# A minibinder against a Paraburkholderia secretion chaperone

The most distinctive residue of this site was a tryptophan, set on a helix near the target's C-terminus among a phenylalanine, a leucine and several arginines. The target was a type III secretion system chaperone from Paraburkholderia, or possibly one domain of it, and the binder was a 66-residue miniprotein. Every structure and every change in binding here was computed, and none was measured in the lab.

The target sequence: MDTKAIATQIGIVIGLPQLQLDDRGLALVQIDGCPSLHIEADPDGQCLHLYSIIALNLDSVPHEACLMLLKGNAFGGKTGGASLAFDEPAGEIILCARLEDMVIGADALKNYLEHFAAAAKYWITEYETHARTSARAAAPQNAAAFRRDWQLLAGRV

The starting binder: SSEELLEKIRELMEKHSNEMQIRGRTYRLIEFFADGDVVYFKFRNVETGQVQWFALPAEDMEEILS

Computed backbone of the complex, before any changes:
């Protein structure tokens, strides 16, 4: 597999004909209204890794969030055939894919990339909604401490 | 009213440069809104960059700001 040629073809189908892997085998696609797309050639040159960040700077991933992500992975329908994963060293939840058996044809590649971007956008929103809903569910148990923090800010005792 | 409460919250946060201590750590307010009887707050931990949501009953915020 020629990963440089595939990265060039990705650039062409998404309208960025100047896109290419740098000397370290990396590229970044930033299009307004879309999640950023990271492209990385495997060290042995056998595949490309694609990923988008769903959530970053995580101290931890709560149990119910992990279950939500695992359920989202089932059968590929909610991920556009990609995978939800936790990149532990980076502290990031990502949507990722590995292109090793490249589908020939520009239309097929474009369609895949559109589904990938749509899935990433969907999961960014879903994770944030889950985090907000979890905060509401925990509010009765955590309210006293958080209320005290607000009282201190407002100058109340 | 909900609109009056949210304005009071905004004024207080702006007075403090949109930062507050939560459990001894500095957070920056990103956004907030009311939905029903609860106010939701999106904060970023300034040390780690982590985004976290918090919630407090609107009645509690009214009492604090009264």
């Amino acid at each position: 597999m020629d990963t440089k040629a595939i990265a060039t073809q990705i650039g062409i189908v998404i309208g960025l004909p100047q896109l290419q892997l740098d000397d370290r085998g990396l590229a970044l696609v930033q299009i307004d209204g879309c999640p950023s797309l990271h492209i990385e050639a495997d060290p042995d040159g056998q595949c490309l890794h694609l990923y988008s960040i769903i959530a970053l700077n995580l101290d931890s991933v709560p149990h119910e969030a992990c279950l939500m992500l695992l359920k989202g992975n089932a059968f590929g329908g909610k991920t556009g055939g990609a995978s939800l994963a936790f990149d532990e060293p980076a502290g990031e939840i990502i949507l990722c894919a590995r292109l090793e058996d490249m589908v020939i044809g520009a239309d097929a590649l474009k369609n895949y990339l559109e589904h990938f971007a749509a899935a990433a956008k969907y999961w960014i929103t879903e994770y944030e909604t889950h985090a907000r809903t979890s905060a509401r569910a925990a509010a009765p148990q955590n309210a006293a401490a958080f209320r005290r923090d607000w009282q201190l800010l407002a100058g109340r005792v | 009213s909900s609109e009056e409460l949210l304005e009071k919250i905004r004024e207080l946060m702006e007075k403090h440069s949109n930062e507050m201590q939560i459990r001894g750590r500095t957070y920056r307010l990103i956004e907030f809104f009311a939905d029903g009887d609860v106010v939701y707050f999106k904060f970023r931990n300034v040390e780690t960059g982590q985004v976290q949501w918090f919630a407090l009953p609107a009645e509690d915020m009214e009492e604090i700001l009264s």

That tryptophan was the target's Trp150. At the outset, the binder's Leu12, Met13, Met20, Phe41, Met61 and Ile64 surrounded it, while the binder's sheet extended across the target's Arg132 and Arg136 toward a loop at Asn57. Each trial made one mutation in the incumbent, the best design up to that point.

## The sheet and its loops

Swapped into the starting design, Q50E did not alter predicted binding. The binder's Gln50, on strand 4, had rested against the target's Asn57 and Asp59, whereas glutamate found no steady partner, perhaps because it shared the aspartate's charge. Contacts elsewhere came and went with no net benefit, and the incumbent stayed.

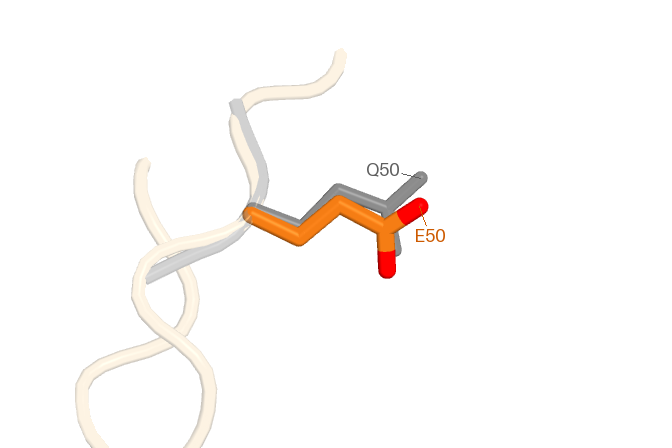
Q50E, with the old binder laid onto the new pose, the old side chain gray and the new one orange; target residues are blue in close-ups, but none was near enough to draw here. The close-ups each come from a single predicted structure, whose polar contacts are dashed; only those that persist from model to model count as bonds in the text.

Introducing A55L brought no shift in predicted binding. The binder's Ala55, also on strand 4, had only grazed the target's Ala135, Arg136, Ala139 and Phe146. Leucine packed properly against all but the phenylalanine, but the neighboring binder residue, Leu56, lost the target's Ala143. One change may have offset the other, and alanine was retained.

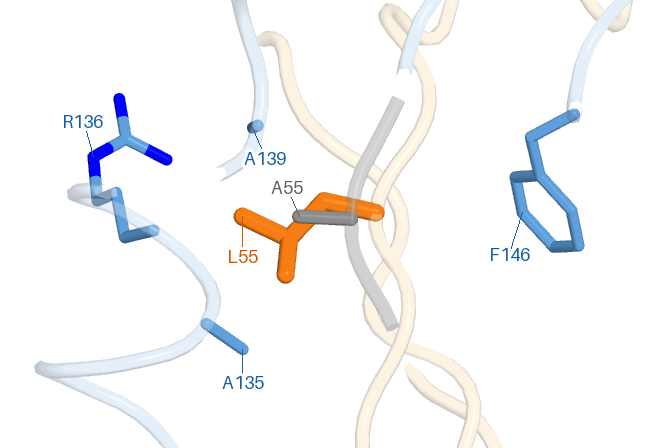
A55L beside the target's Ala135, Arg136, Ala139 and Phe146.

The modelled grip of the D37L variant loosened. Asp37, in a binder loop, had formed a salt bridge with the target's Arg136, and leucine made no lasting contact in its place. The likely cost was the missing charge partner for the arginine, so aspartate stayed.

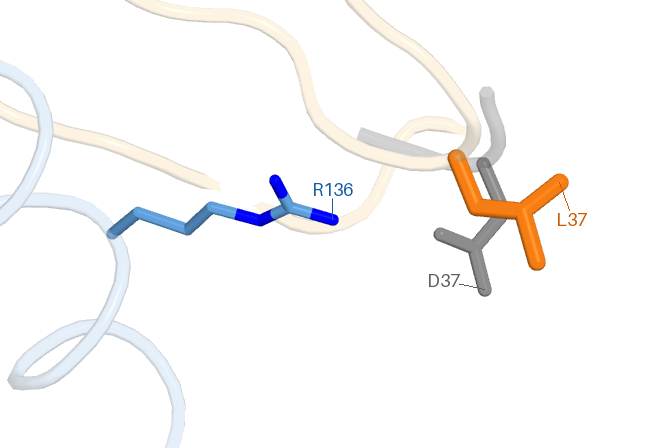
D37L with the target's Arg136.

## Around the target's Phe146

Edited by R23Y, the binder was expected to bind just as strongly. Arg23, in a binder loop, had used its backbone to hydrogen-bond to the target's Asp149. Tyrosine kept that bond, packed against the target's Ala145 and hydrogen-bonded to the backbone of Asn142. Elsewhere the contacts around the target's Arg136 were reshuffled, with losses as well as gains, and the mutation was not adopted.

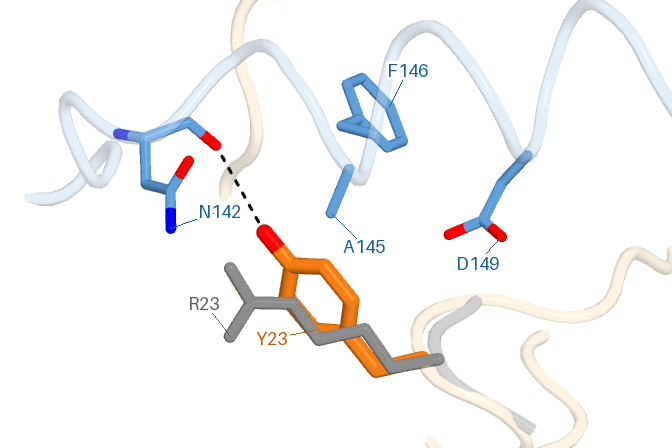
R23Y near the target's Asn142, Ala145, Phe146 and Asp149, with the old binder laid onto the new pose.

With L56Y in place, the binder was predicted to outbind the incumbent. Leu56, on strand 4, had lain against the target's Ala143, Phe146 and Arg147. Tyrosine kept the alanine and phenylalanine, reached Asn142 and Trp150 in place of the arginine, and hydrogen-bonded to the backbone of Ala143. A broad ring with a polar tip plausibly suited this mix of nonpolar surface and exposed backbone. This variant became the incumbent.

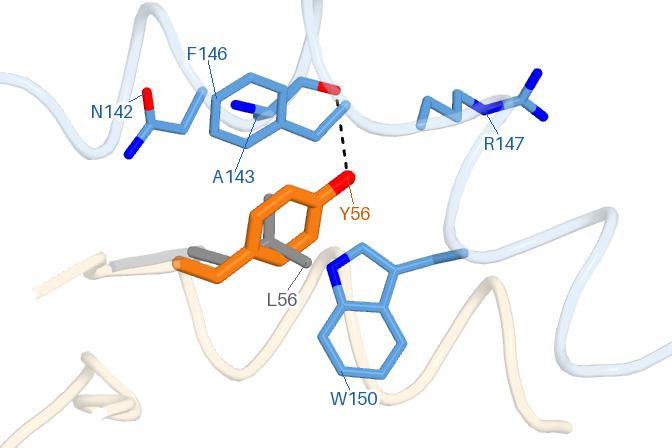
L56Y among the target's Asn142, Ala143, Phe146, Arg147 and Trp150.

The R23S variant's computed binding outperformed the incumbent's. By then the binder's Arg23 also leaned on the target's Phe146. Serine gave that up and kept only the backbone bond to Asp149, so the contacts did not explain the gain. Since tyrosine had added contacts here without benefit, a small side chain may simply have let the loop settle more easily. Ser23 was carried forward alongside Tyr56.

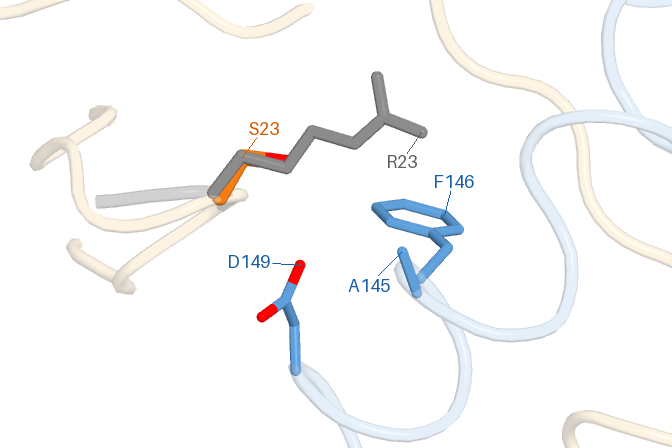
R23S with the target's Ala145, Phe146 and Asp149.

## Along strands 3 and 4

Placed in the incumbent, Q50M left predicted binding unchanged. The binder's Gln50 now only brushed the target's Asn57 and Asp59, and methionine brushed only Asn57. One marginal contact had replaced another, and glutamine remained.

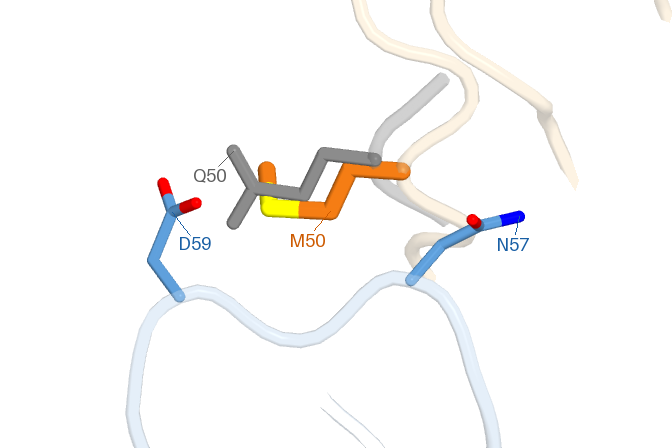
Q50M near the target's Asn57 and Asp59.

Introducing Y56M produced a decline in predicted binding. In the incumbent's model, the binder's Tyr56 covered the target's Ala143, Phe146 and Arg147, and methionine no longer reached Ala143. The binder's Asp60 gained a salt bridge to Arg147, while its Leu65 lost a backbone bond to the target's Arg156. Having bettered both leucine and methionine, tyrosine seemed to offer coverage that a nonaromatic chain could not, and it was kept.

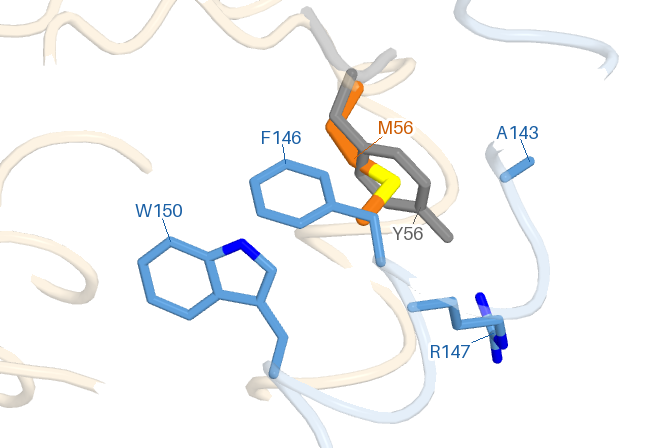
Y56M among the target's Ala143, Phe146, Arg147 and Trp150.

The modelled grip of the Y40F variant neither tightened nor loosened. On the binder's strand 3, phenylalanine lay against the target's Arg132 and Arg136 just as tyrosine had. Aromatic rings pack well on arginine side chains, and the hydroxyl appeared dispensable. The incumbent kept its tyrosine.

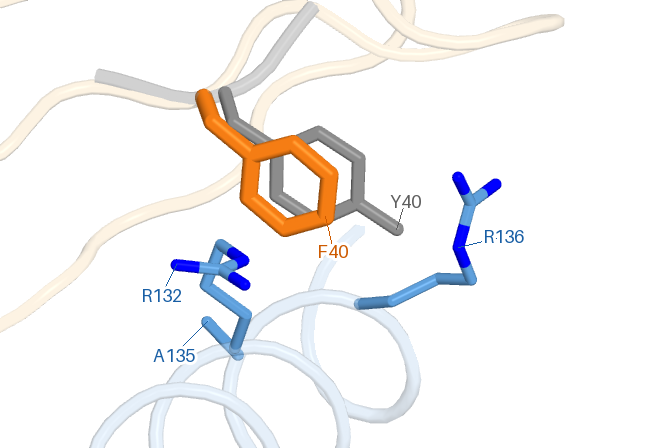
Y40F with the target's Arg132, Ala135 and Arg136.

## The binder's helices and the sheet beside them

When edited by L65D, the binder was expected to bind less strongly. Leu65, on helix 2, had met the target's Arg156 through a backbone hydrogen bond, and aspartate preserved it without adding a salt bridge. No lost contact accounted for the decline. The leucine may have supported the binder's own packing, and it stayed.

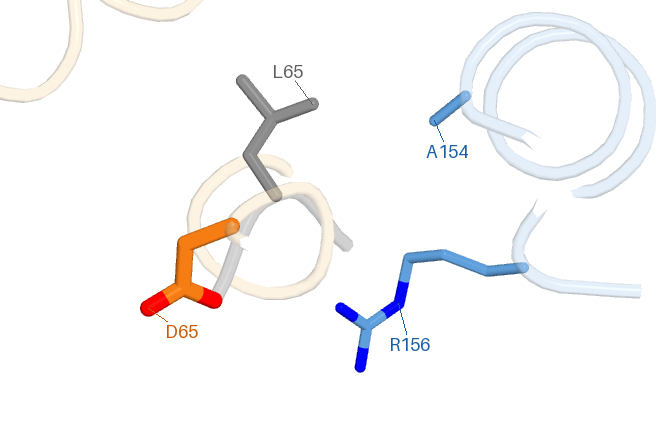
L65D near the target's Ala154 and Arg156.

With A55P in place, the binder fell far short of the incumbent in the prediction. Its Ala55 had by now settled against the target's Ala135 and Arg136, whereas proline touched Ala139 instead. Leucine had been tolerated here earlier, so size was an unlikely cause. Proline lacks a backbone NH and fits poorly in a strand, so it probably distorted the segment carrying Tyr56. It was discarded.

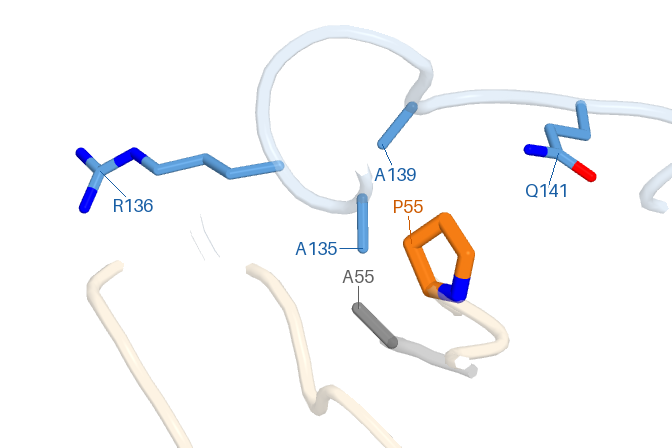
A55P with the target's Ala135, Arg136, Ala139 and Gln141.

The Q50N variant's computed binding paralleled the incumbent's. Asparagine skimmed the target's Asn57, Leu58 and Asp59, much as glutamine had skimmed Asn57 and Asp59. The shorter amide apparently gained no firmer hold, and the incumbent stood.

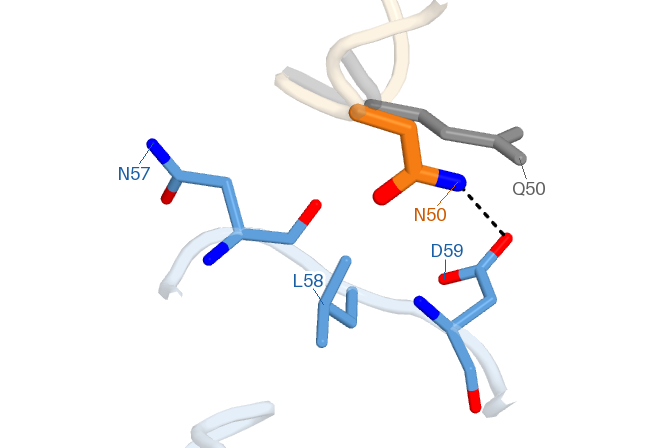
Q50N beside the target's Asn57, Leu58 and Asp59.

Swapped into the incumbent, H16L impaired predicted binding. His16, on the binder's helix 1, had both packed against the target's Leu153 and hydrogen-bonded to its backbone. Leucine kept the packing and reached the target's Val157 but could not make that bond, and the binder's Leu65 and Ser66 also lost their backbone bonds to Arg156. The extra nonpolar contact seemed a poor trade for these polar anchors, so histidine remained.

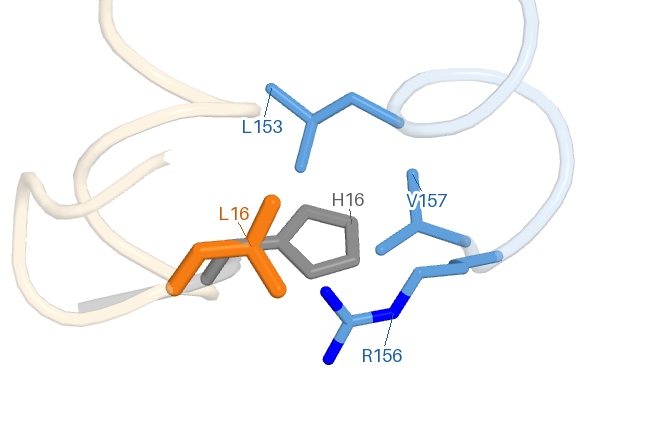
H16L with the target's Leu153, Arg156 and Val157.

Introducing Q50Y gave an improvement in predicted binding. Where glutamine had hardly reached the target's loop, tyrosine packed against Leu58 and Asp59. The binder's Val51 now packed against the target's Asn57 and paired with it backbone to backbone, and its Arg44 hydrogen-bonded to the same asparagine, although its Gly49 lost a bond there. The large, rigid ring may have seated this edge of the sheet as glutamate, methionine and asparagine had not. Tyr50 joined Ser23 and Tyr56 in the incumbent.

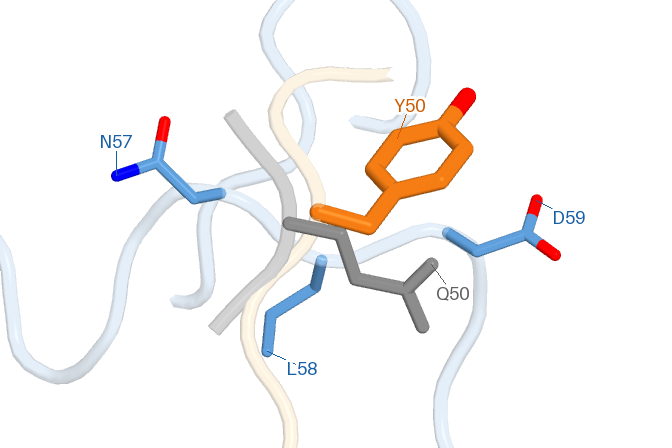
Q50Y against the target's Asn57, Leu58 and Asp59.

## Facing the target's Trp150 and Arg132

The predicted grip of the I9D variant loosened drastically. Ile9, on the binder's helix 1, had made only glancing contact with the target's Trp150, yet with aspartate there the complex could not be modelled with confidence. So slight a contact hardly explained the loss. More probably, a charge in this nonpolar position unsettled the binder's core or its pocket for the tryptophan. Isoleucine was retained.

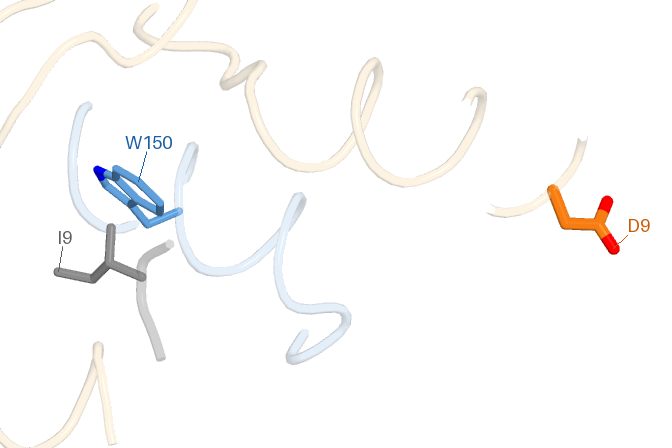
I9D near the target's Trp150, with the variant laid onto the earlier design's pose.

Edited by I64K, the binder was expected to bind far less strongly. Ile64, on helix 2, had packed against the target's Arg147, Trp150 and Gln151, with a backbone bond to Arg156. The lysine variant yielded no reliable pose, so its contacts could not be read. A positive charge presumably fitted badly against a tryptophan flanked by arginines, and the incumbent stood.

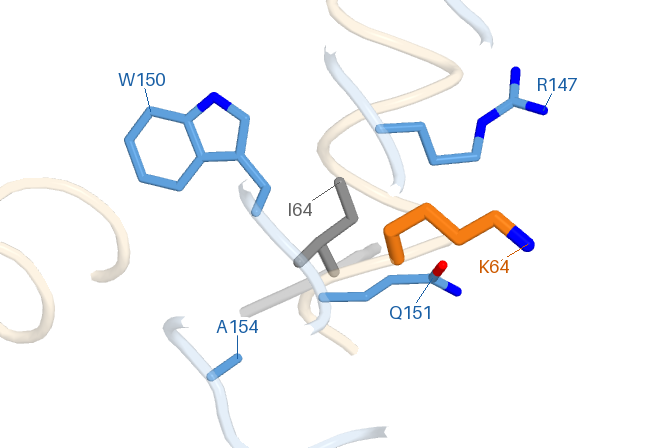
I64K with the target's Arg147, Trp150, Gln151 and Ala154.

With F33L in place, the binder appeared in the prediction to outbind the incumbent. On its strand 2, leucine packed against the target's Arg132 just as phenylalanine had, so the contacts left the gain unexplained. The smaller side chain may have fitted more comfortably along the arginine. Leu33 was carried forward.

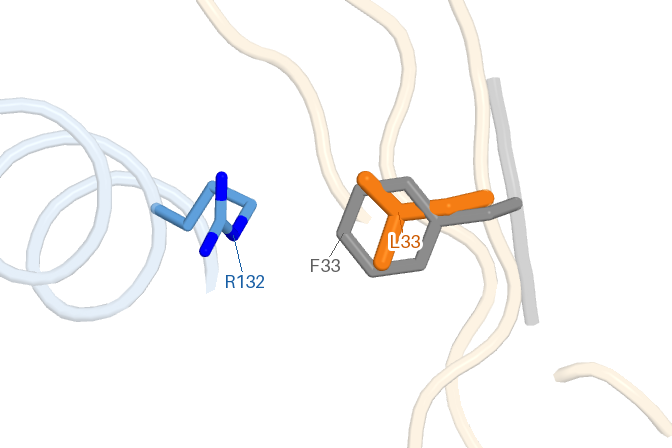
F33L against the target's Arg132.

## The interface as a whole

The best design overall combined R23S, F33L, Q50Y and Y56 from L56Y. It was predicted to bind far better than the starting binder, through a confidently modelled interface.

The final sequence: SSEELLEKIRELMEKHSNEMQISGRTYRLIEFLADGDVVYFKFRNVETGYVQWFAYPAEDMEEILS

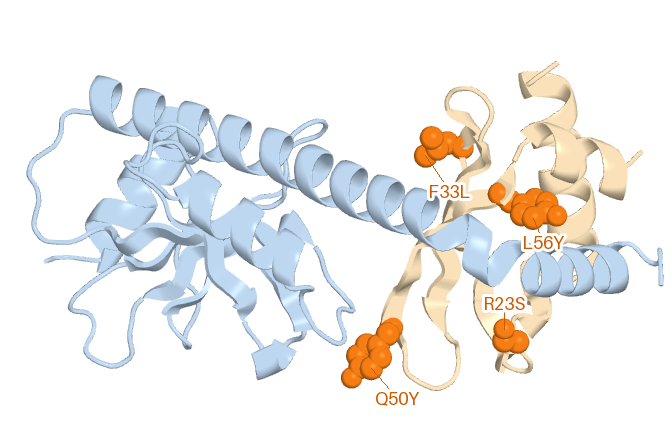
The whole final complex, with the target pale blue, the binder pale orange and the side chains that differ from the start as orange spheres.

The predictions favored a nonpolar cradle for the target's Trp150, built from the binder's Leu12, Met13, Met20, Phe41, Met61 and Ile64, with Ile9 close by. They favored tyrosine at binder position 56, over the target's Ala143, Phe146 and Arg147, and again at position 50, against the target's Leu58 and Asp59. Polar anchors bordered this packing, with the binder's His16 bonding to the backbone of the target's Leu153 and its Asp37 pairing with Arg136.

Smaller side chains were preferred at two binder positions: serine at 23, where the backbone made the contact, and leucine at 33, against the target's Arg132. Either tyrosine or phenylalanine served at 40, and either alanine or leucine at 55. The predictions argued against charges in place of the binder's Ile9, Ile64 or Leu65, against leucine in place of its His16 or Asp37, against methionine at 56, and strongly against proline at 55 in strand 4.